# Nanobody mutations against Golgi SNAP receptor complex member 1

The target is Golgi SNAP receptor complex member 1 from Mesangiospermae: MTDSNLELQESGWEELRREARKIEGDLDVKLSSYAKLGARFTQGGYVESGSPSVSRSWKSMEMEIQSLLEKLLDINDSMSRCAASATPATSVTQKLARHRDILHEFTQYMEINNLCIVVARIC

The starting nanobody, numbered sequentially along its chain, is: QVQLQESGGGLVQAGGSLRLSCAASGSTSSIRSMDWDRQAPGKQRELVATIFNTDFTFYADSVKGRFTISRDNAKNTVYLQMNSLKPEDTAVYYCNARVRKGLLLREIYWGQGTQVTVSS

In silico complex, binder last:
């Protein structure tokens, strides 16, 4: 059977890219959940604004998202350094740019939602 | 701040083995990943292997199956076991660490390098 050979034959760059896509998928789900909590704060009427369990849940999600973003940054770094060791094909360069764009989009989305929550708490 | 010290380099015949060590000191709890890079004379530095704090590992295709990266968290030390060495593996090997500074901010700290020479 070729399954064990497939693991041995997969390039390191392809392994890094697969890990990046896994993290990007996790981020997509968690940022959606985080944005939903943010919307509850910014729309007002949130009776439980002082509730410890809601505050802990949101903060736990924020920390988890930060950890995933940091891991994704590090994976992107490794992909770039792996590609720089050879003459990269145009498709590799385009894929690297796409992953960097996705990281920037997630980071901006996180910052926007965090700012909305901070403003709602102050006001 | 993180300081990195490599050791274990030397001269070895083709087909032989060496084990490199990279001991980290300072603010080591903030390390997210550790890498081995190498630079042969007249060539650009290349990434050889990475170990993340999640135990995910990466290997360059040129060393896959021959090199193994591992970690001893109690000693804050990362190892590179290099087997079936070839003359093409001759290079200065550098340890580096990616250290958390903030969201999407990190610093990369480098060791001074250790020479590996593989004779034919």
């Amino acid at each position: 059977m070729t399954d064990s050979n497939l693991e041995l034959q997969e390039s390191g760059w392809e392994e890094l890219r697969r890990e990046a896509r896994k993290i990007e998928g996790d981020l997509d789900v968690k940022l959606s959940s985080y944005a939903k909590l943010g919307a509850r704060f910014t729309q007002g009427g949130y009776v439980e604004s002082g509730s410890p369990s809601v505050s802990r849940s949101w903060k736990s999600m924020e920390m988890e998202i930060q950890s995933l973003l940091e891991k994704l940054l590090d994976i992107n770094d490794s992909m770039s350094r792996c590609a720089a060791s050879a003459t990269p094909a145009t498709s590799v360069t385009q894929k690297l740019a796409r992953h960097r764009d996705i990281l920037h989009e997630f980071t901006q989305y996180m910052e926007i939602n965090n700012l909305c929550i901070v403003v709602a708490r102050i006001c | 701040q993180v300081q990195l010290q490599e050791s274990g380099g030397g001269l070895v015949q083709a087909g032989g083995s060496l084990r490199l060590s990279c001991a980290a000191s300072g603010s080591t709890s903030s390390i997210r990943s550790m890498d081995w890079d190498r630079q042969a004379p007249g060539k650009q530095r290349e990434l050889v292997a990475t170990i993340f704090n999640t135990d995910f590992t990466f290997y360059a295709d040129s060393v896959k199956g021959r090199f193994t990266i591992s970690r001893d968290n109690a000693k804050n030390t990362v190892y590179l076991q290099m087997n079936s060495l070839k003359p093409e593996d001759t290079a200065v090997y550098y340890c580096n660490a990616r250290v958390r500074k903030g969201l999407l901010l990190r610093e990369i700290y480098w060791g001074q390098g250790t020479q590996v020479t593989v004779s034919s």

All structures and binding effects here are model predictions, and experiments might show otherwise.

## The loops that face the target's helices

Round 1 gives the starting nanobody, our first parent, tyrosine in place of Arg32, histidine in place of Arg98 and valine in place of Leu104. Predicted binding is sharply reduced. In the parent, Arg32 in CDR1 and Arg98 in CDR3 form salt bridges with the target's Asp74 and Asp77, respectively, while Leu104 rests against target Leu73 and Thr107. The variant cannot be placed reliably on the target. Losing positive charge opposite an acidic helix is a plausible cause, though the three effects cannot be separated.

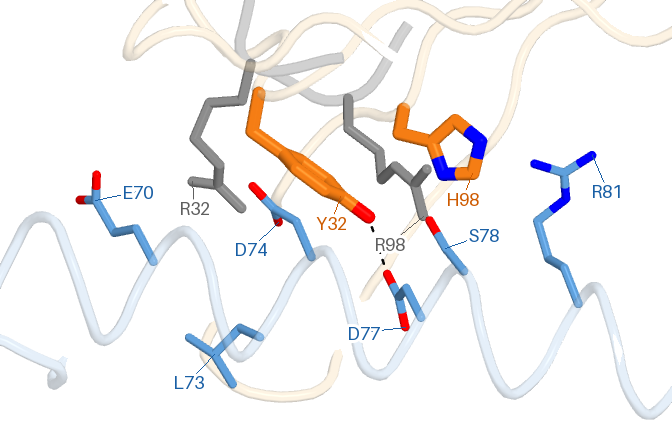
Histidine in place of Arg98 and tyrosine in place of Arg32 near target Glu70, Asp74 and Asp77, with old side chains gray, new ones orange and target residues blue. Only one of the repeated predictions is pictured each time, with dashes for its possible hydrogen bonds; a bond that most other predictions lack is treated as absent in the text.

Round 2 tries threonine in place of Ile108, and predicted binding is essentially unchanged. Neither side chain makes a lasting contact with the target, which probably explains why this CDR3 position accepts a more polar residue. The parent is kept.

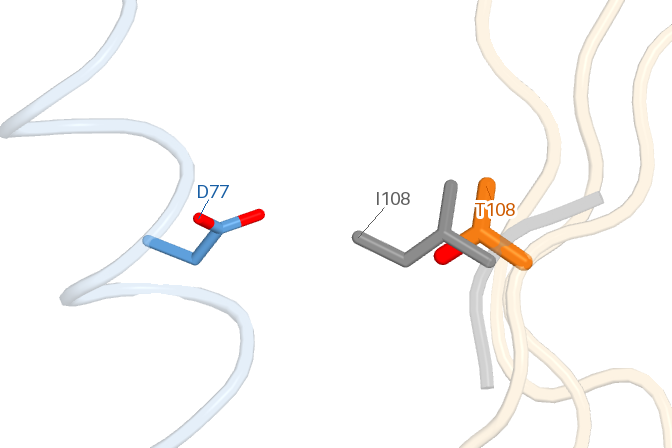
Threonine in place of Ile108, with target Asp77.

Round 3 combines serine in place of Thr57, isoleucine in place of Phe58 and glutamine in place of Leu104. This variant is predicted to bind much worse, and its position on the target is uncertain. Thr57 only grazes target Glu15, but the ring of Phe58 covers target Gly12, Leu16 and Cys82. Shrinking that ring while making position 104 polar may weaken two separate nonpolar contacts.

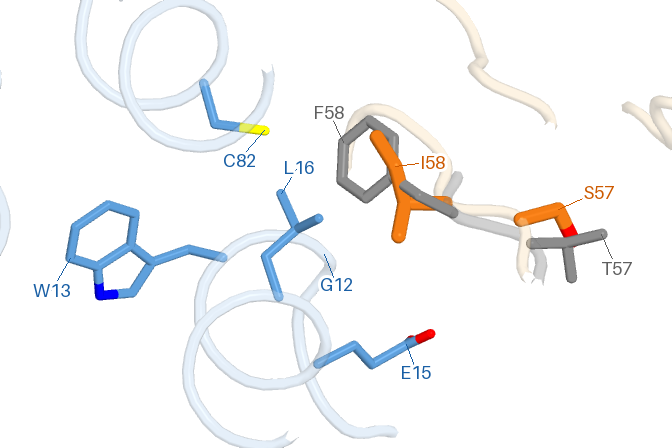
Isoleucine in place of Phe58 and serine in place of Thr57, with target Gly12, Glu15, Leu16 and Cys82.

In round 4, phenylalanine in place of Arg32, serine in place of Phe56 and valine in place of Leu103 are expected to reduce affinity greatly. No dependable complex emerges. Arg32 can no longer offer its charge, and smaller side chains replace Phe56, which lies against target Glu19 and Ile75, and Leu103, which meets target Gln66 and Leu69. Any of these changes could contribute.

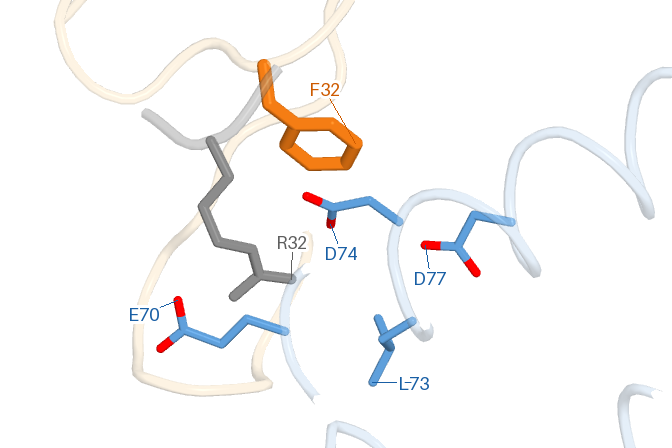
Phenylalanine in place of Arg32, with target Glu70, Leu73, Asp74 and Asp77.

## Around the target's Glu70, Asp74 and Asp77

Round 5 introduces valine in place of Phe52 and tyrosine in place of both Arg98 and Arg100. Predicted binding falls steeply, leaving no trustworthy model of the complex. In the parent, Phe52 contacts target Asp74 and Ile75, and the arginines pair with target Asp77 and Glu70. Tyrosine can donate a hydrogen bond but cannot supply their charge, a likely part of the problem.

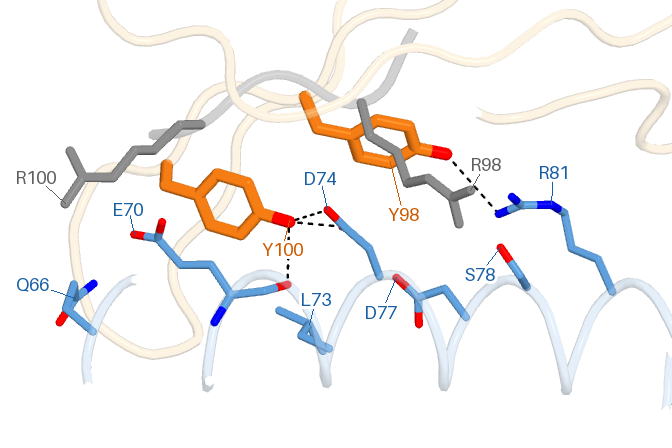
Tyrosine in place of Arg98 and Arg100, with target Glu70, Asp74, Asp77, Ser78 and Arg81.

With tyrosine in place of Arg32, glutamate in place of Thr54 and tryptophan in place of Arg106, the round 6 variant is predicted to bind far worse. The parent's Thr54 touches target Lys71, and its Arg106 lies along target Leu73 and pairs with Asp77. The variant's placement is unresolved, but removing two positive charges and adding a negative one seems ill suited to this acidic surface.

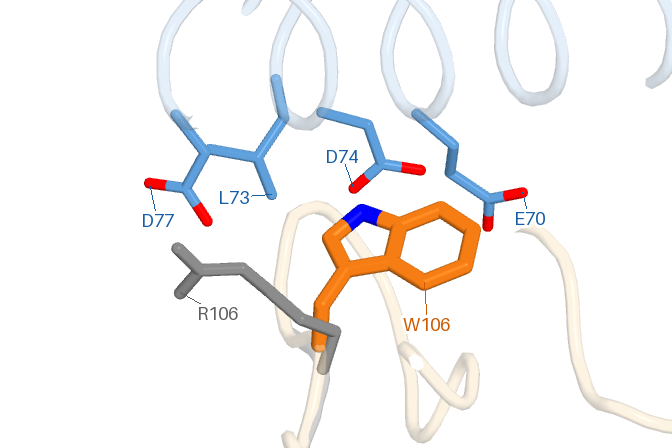
Tryptophan in place of Arg106, with the variant laid onto the parent's pose beside target Glu70, Leu73, Asp74 and Asp77.

Round 7 tests alanine in place of Phe52 alone, with little change in predicted binding. The ring's contacts with target Asp74 and Ile75 disappear, and the nanobody's Arg106 switches from target Asp77 to Glu70. The ring appears dispensable, which suggests that the arginine mutations mattered more in round 5. The parent stays.

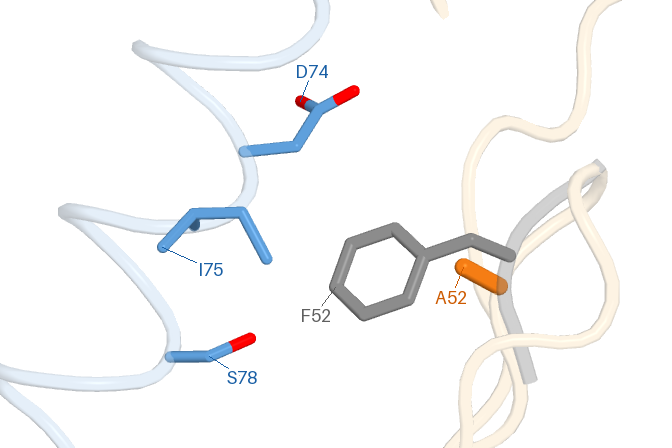
Alanine in place of Phe52, with target Asp74, Ile75 and Ser78.

Round 8 brings lysine in place of Arg32, glutamine in place of Asn96 and isoleucine in place of Leu104. Together they are expected to reduce affinity sharply. Each preserves the chemical class of a residue near the target: Arg32 at target Asp74, Asn96 just reaching Arg81, and Leu104 at Leu73 and Thr107. Shape and reach may therefore matter too, although no binding arrangement is reliable enough to show where.

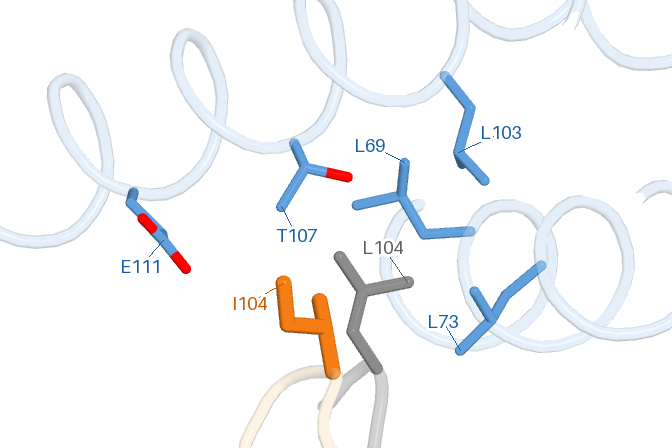
Isoleucine in place of the nanobody's Leu104, with target Leu69, Leu73, Leu103, Thr107 and Glu111.

Round 9 places lysine in place of Arg100, and predicted binding is improved. Lysine keeps both the close contact and the salt bridge with target Glu70. Elsewhere, the nanobody's Arg32 gains a salt bridge to Glu70, its Leu47 makes a backbone hydrogen bond with target Ser85, and its Phe52 reaches target Leu16. Arg106 gives up target Asp77, and Arg98 loses a hydrogen bond to the backbone of target Asp74. The slimmer lysine may let neighbouring residues settle more favorably. This variant becomes the parent.

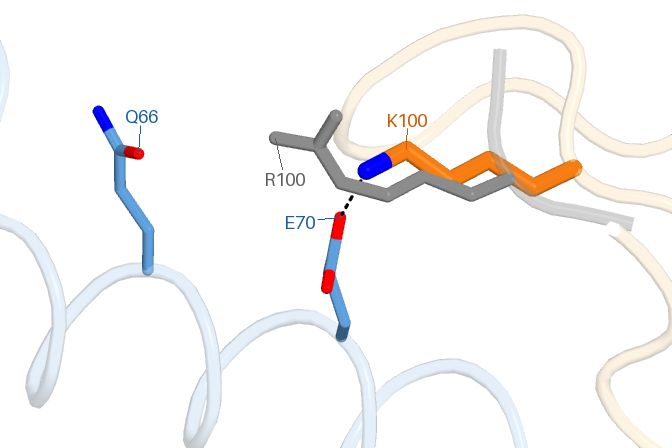
Lysine in place of Arg100, with target Gln66 and Glu70.

In round 10, lysine in place of Arg106 is predicted to bind much worse than this new parent. Arg106 now pairs with target Asp74 and lies against Leu73. Lysine pairs with both Asp74 and Asp77 but leaves Leu73, while the nanobody's Arg32 loses target Glu70 and its Phe52 loses target Leu16. These losses may outweigh the added salt bridge, though they do not fully explain so large a drop. The same substitution can have opposite effects at nearby positions.

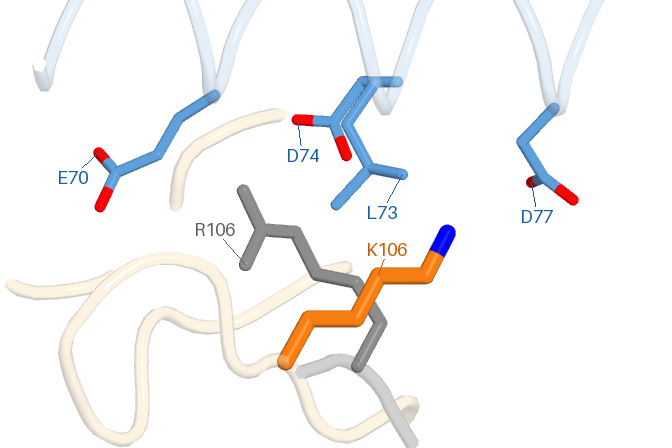
Lysine in place of Arg106, with target Glu70, Leu73, Asp74 and Asp77.

Round 11 uses lysine in place of both Arg32 and Leu103, with phenylalanine in place of Leu105. Predicted binding is greatly reduced. Arg32 spans target Glu70 and Asp74, whereas lysine holds only Glu70. Lys103 keeps target Gln66 but loses Glu70, and Phe105 lacks leucine's glancing contact with target Leu73. The interface thins in several places, so no single mutation can be blamed.

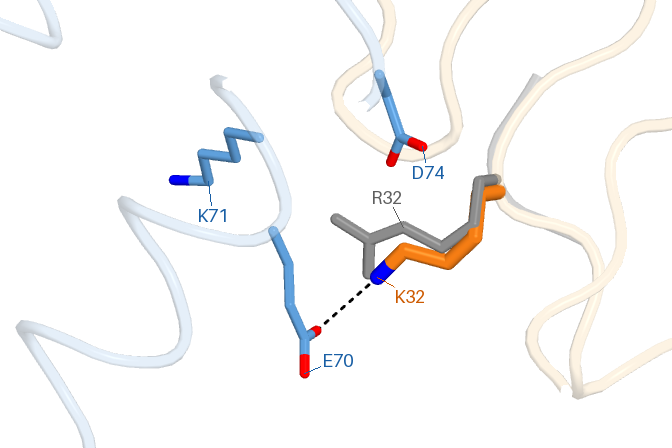
Lysine in place of Arg32, with target Glu70, Lys71 and Asp74.

## CDR2 and the neighbouring loops

For round 12, leucine in place of Thr57 leaves predicted binding about the same. Neither residue engages the target consistently, so the added nonpolar surface presumably has nothing to bury itself against. The Lys100 parent remains.

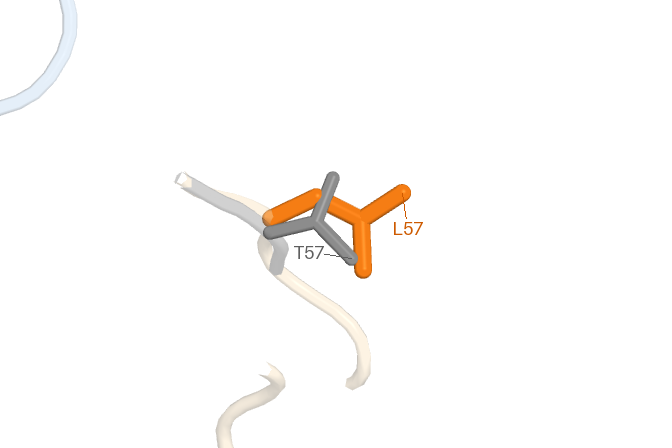
Leucine in place of Thr57, with no target residue close enough to be drawn.

Asparagine in place of Arg32, the sole mutation of round 13, is expected to reduce affinity substantially. A hydrogen bond to target Asp74 replaces the salt bridges with Glu70 and Asp74, and the nanobody's Leu47 loses its backbone hydrogen bond with target Ser85. Here position 32 is isolated, and a short, neutral side chain seems a poor substitute for a long, positive one. This may also account for some of the earlier losses.

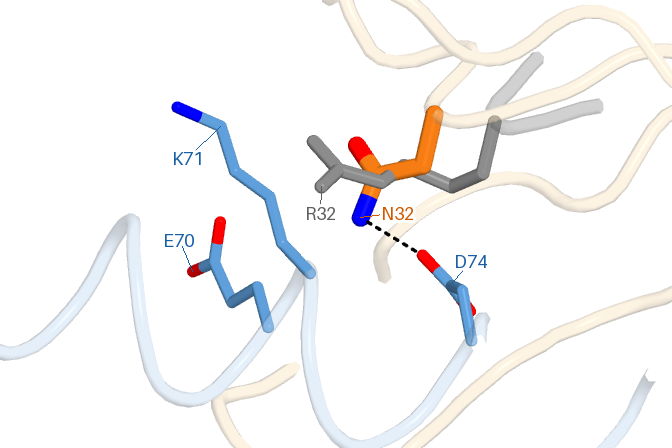
Asparagine in place of Arg32, with target Glu70, Lys71 and Asp74.

Round 14 has leucine in place of Phe52, and predicted binding hardly moves. The ring touches target Leu16, Asp74, Ile75 and Ser78, while leucine retains only Ile75. The nanobody's Phe56 picks up Leu16, perhaps compensating. As with alanine, fewer contacts here carry no clear cost, and the parent is retained.

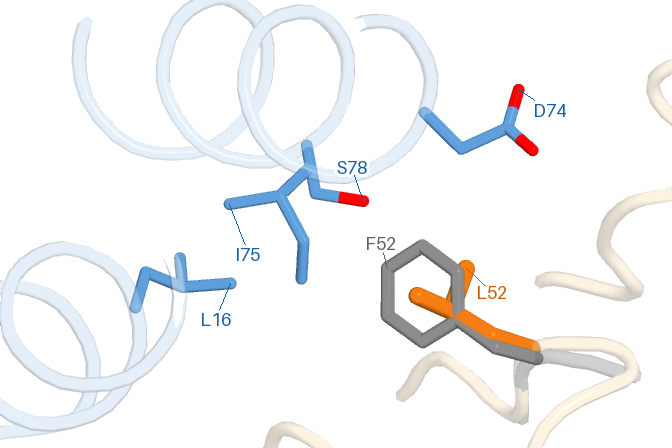
Leucine in place of Phe52, with target Leu16, Asp74, Ile75 and Ser78.

With tyrosine in place of Phe58 in round 15, predicted binding is effectively unchanged. Both rings cover target Gly12, Leu16 and Cys82, and the added hydroxyl finds no hydrogen-bond partner on the target. The shared ring probably does the work, and Phe58 stays.

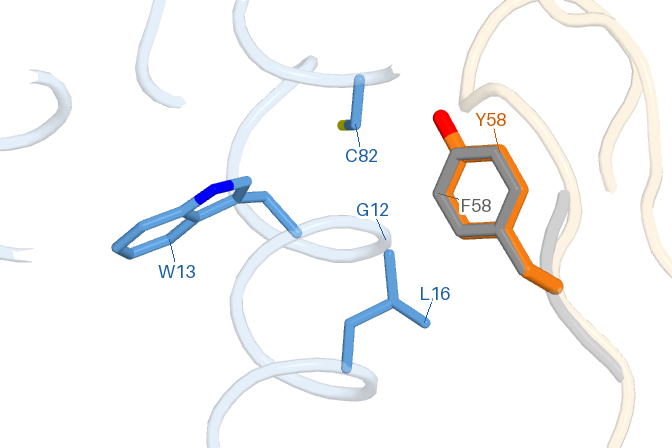
Tyrosine in place of Phe58, with target Gly12, Trp13, Leu16 and Cys82.

Round 16 joins methionine in place of Phe52, tryptophan in place of Phe58 and asparagine in place of Lys100. The variant is predicted to bind worse. Met52 keeps only target Asp74 and Ile75, while Trp58 preserves the old ring's contacts and adds a hydrogen bond to the backbone of target Gly12. Asn100 merely brushes target Glu70, and the nanobody's Arg32 also loses its salt bridge there. Weaker pairing with Glu70 is a reasonable explanation, though it is not tested alone.

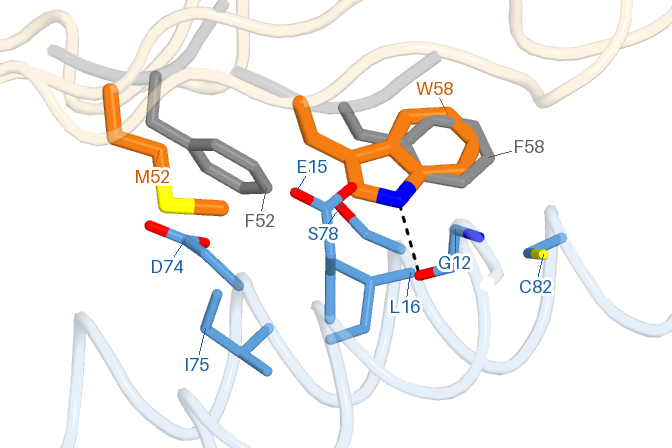
Tryptophan in place of Phe58 and methionine in place of Phe52, with target Gly12, Leu16, Asp74, Ile75 and Cys82.

In round 17, leucine in place of Asn96, glutamine in place of Leu103 and isoleucine in place of Leu105 leave predicted binding much as it was. Position 96 loses a hydrogen bond to target Arg81, and Ile105 skims target Leu73 just as leucine does. Gln103 keeps target Gln66 but releases Glu70, which the nanobody's Leu104 now touches. These contacts appear adaptable, and the parent is unchanged.

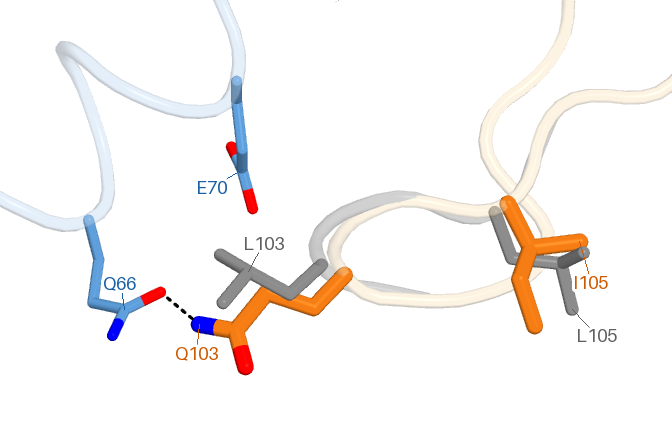
Glutamine in place of Leu103 and isoleucine in place of Leu105, with target Gln66 and Glu70.

Round 18 introduces proline in place of Ser33, tryptophan in place of Thr54 and glycine in place of Asp55. The combination is expected to enhance affinity. Thr54 touches only target Lys71, whereas tryptophan also lies against Ile23 and Ile75 and hydrogen-bonds to Glu19. Its broad ring and NH group suit this mix of nonpolar and acidic neighbours.

Pro33 meets target Asp74, which serine does not, while the nanobody's Arg32 releases Asp74 and keeps Glu70. Position 55 makes no lasting target contact before or after, although glycine removes a negative charge and may help the loop bend. Trp54 shows the most visible gain, but the credit belongs to the set, and all three mutations are carried forward.

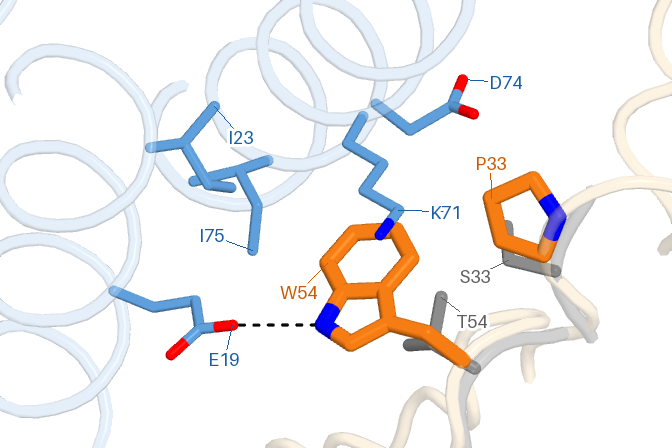
Tryptophan in place of Thr54 and proline in place of Ser33, with target Glu19, Ile23, Lys71, Asp74 and Ile75.

## The complete interface

The best design carries Pro33, Trp54, Gly55 and Lys100. It is predicted to bind far better than the starting nanobody, and its interface is modelled with confidence.

Its sequence is: QVQLQESGGGLVQAGGSLRLSCAASGSTSSIRPMDWDRQAPGKQRELVATIFNWGFTFYADSVKGRFTISRDNAKNTVYLQMNSLKPEDTAVYYCNARVKKGLLLREIYWGQGTQVTVSS

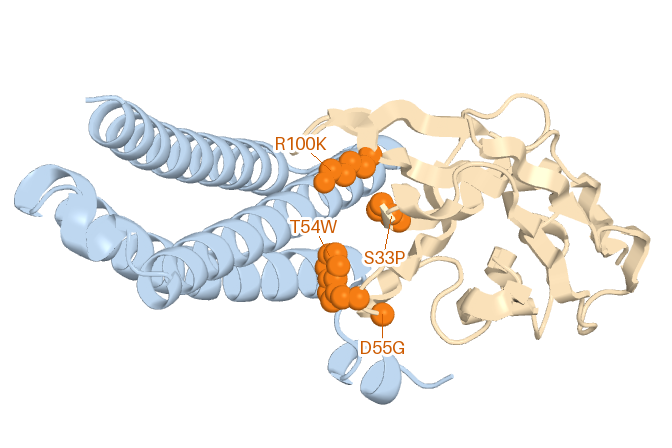
The whole final complex, with the target pale blue, the nanobody pale orange and the side chains that differ from the start as orange spheres.

## What this target wants from a binder

The predictions favor positive side chains facing the target's Glu70, Asp74 and Asp77. In the nanobody, that means arginine at 32 and 106 and lysine at 100. Arg98 pairs with target Asp77 and is also worth keeping, although it is only ever mutated alongside other residues.

Aromatic residues suit the surface between the target's helices: tryptophan at nanobody position 54, in the company of Pro33 and Gly55, phenylalanine at 56, and phenylalanine or tyrosine at 58. Leu104 covers another nonpolar patch around target Leu73, though its individual importance is unresolved. The nanobody's Asp35 and Asp37 pair with target Arg81, and its Asp61 and Lys64 hold the stretch from target Glu10 to Glu15, but none of these four is varied.

Nanobody positions 52, 57 and 108 tolerate the single mutations tried, without a predicted gain. The predictions argue against stripping positive charge from the side facing the acidic helix, treating lysine and arginine as interchangeable, or assuming that one more salt bridge or hydrogen bond makes a better design.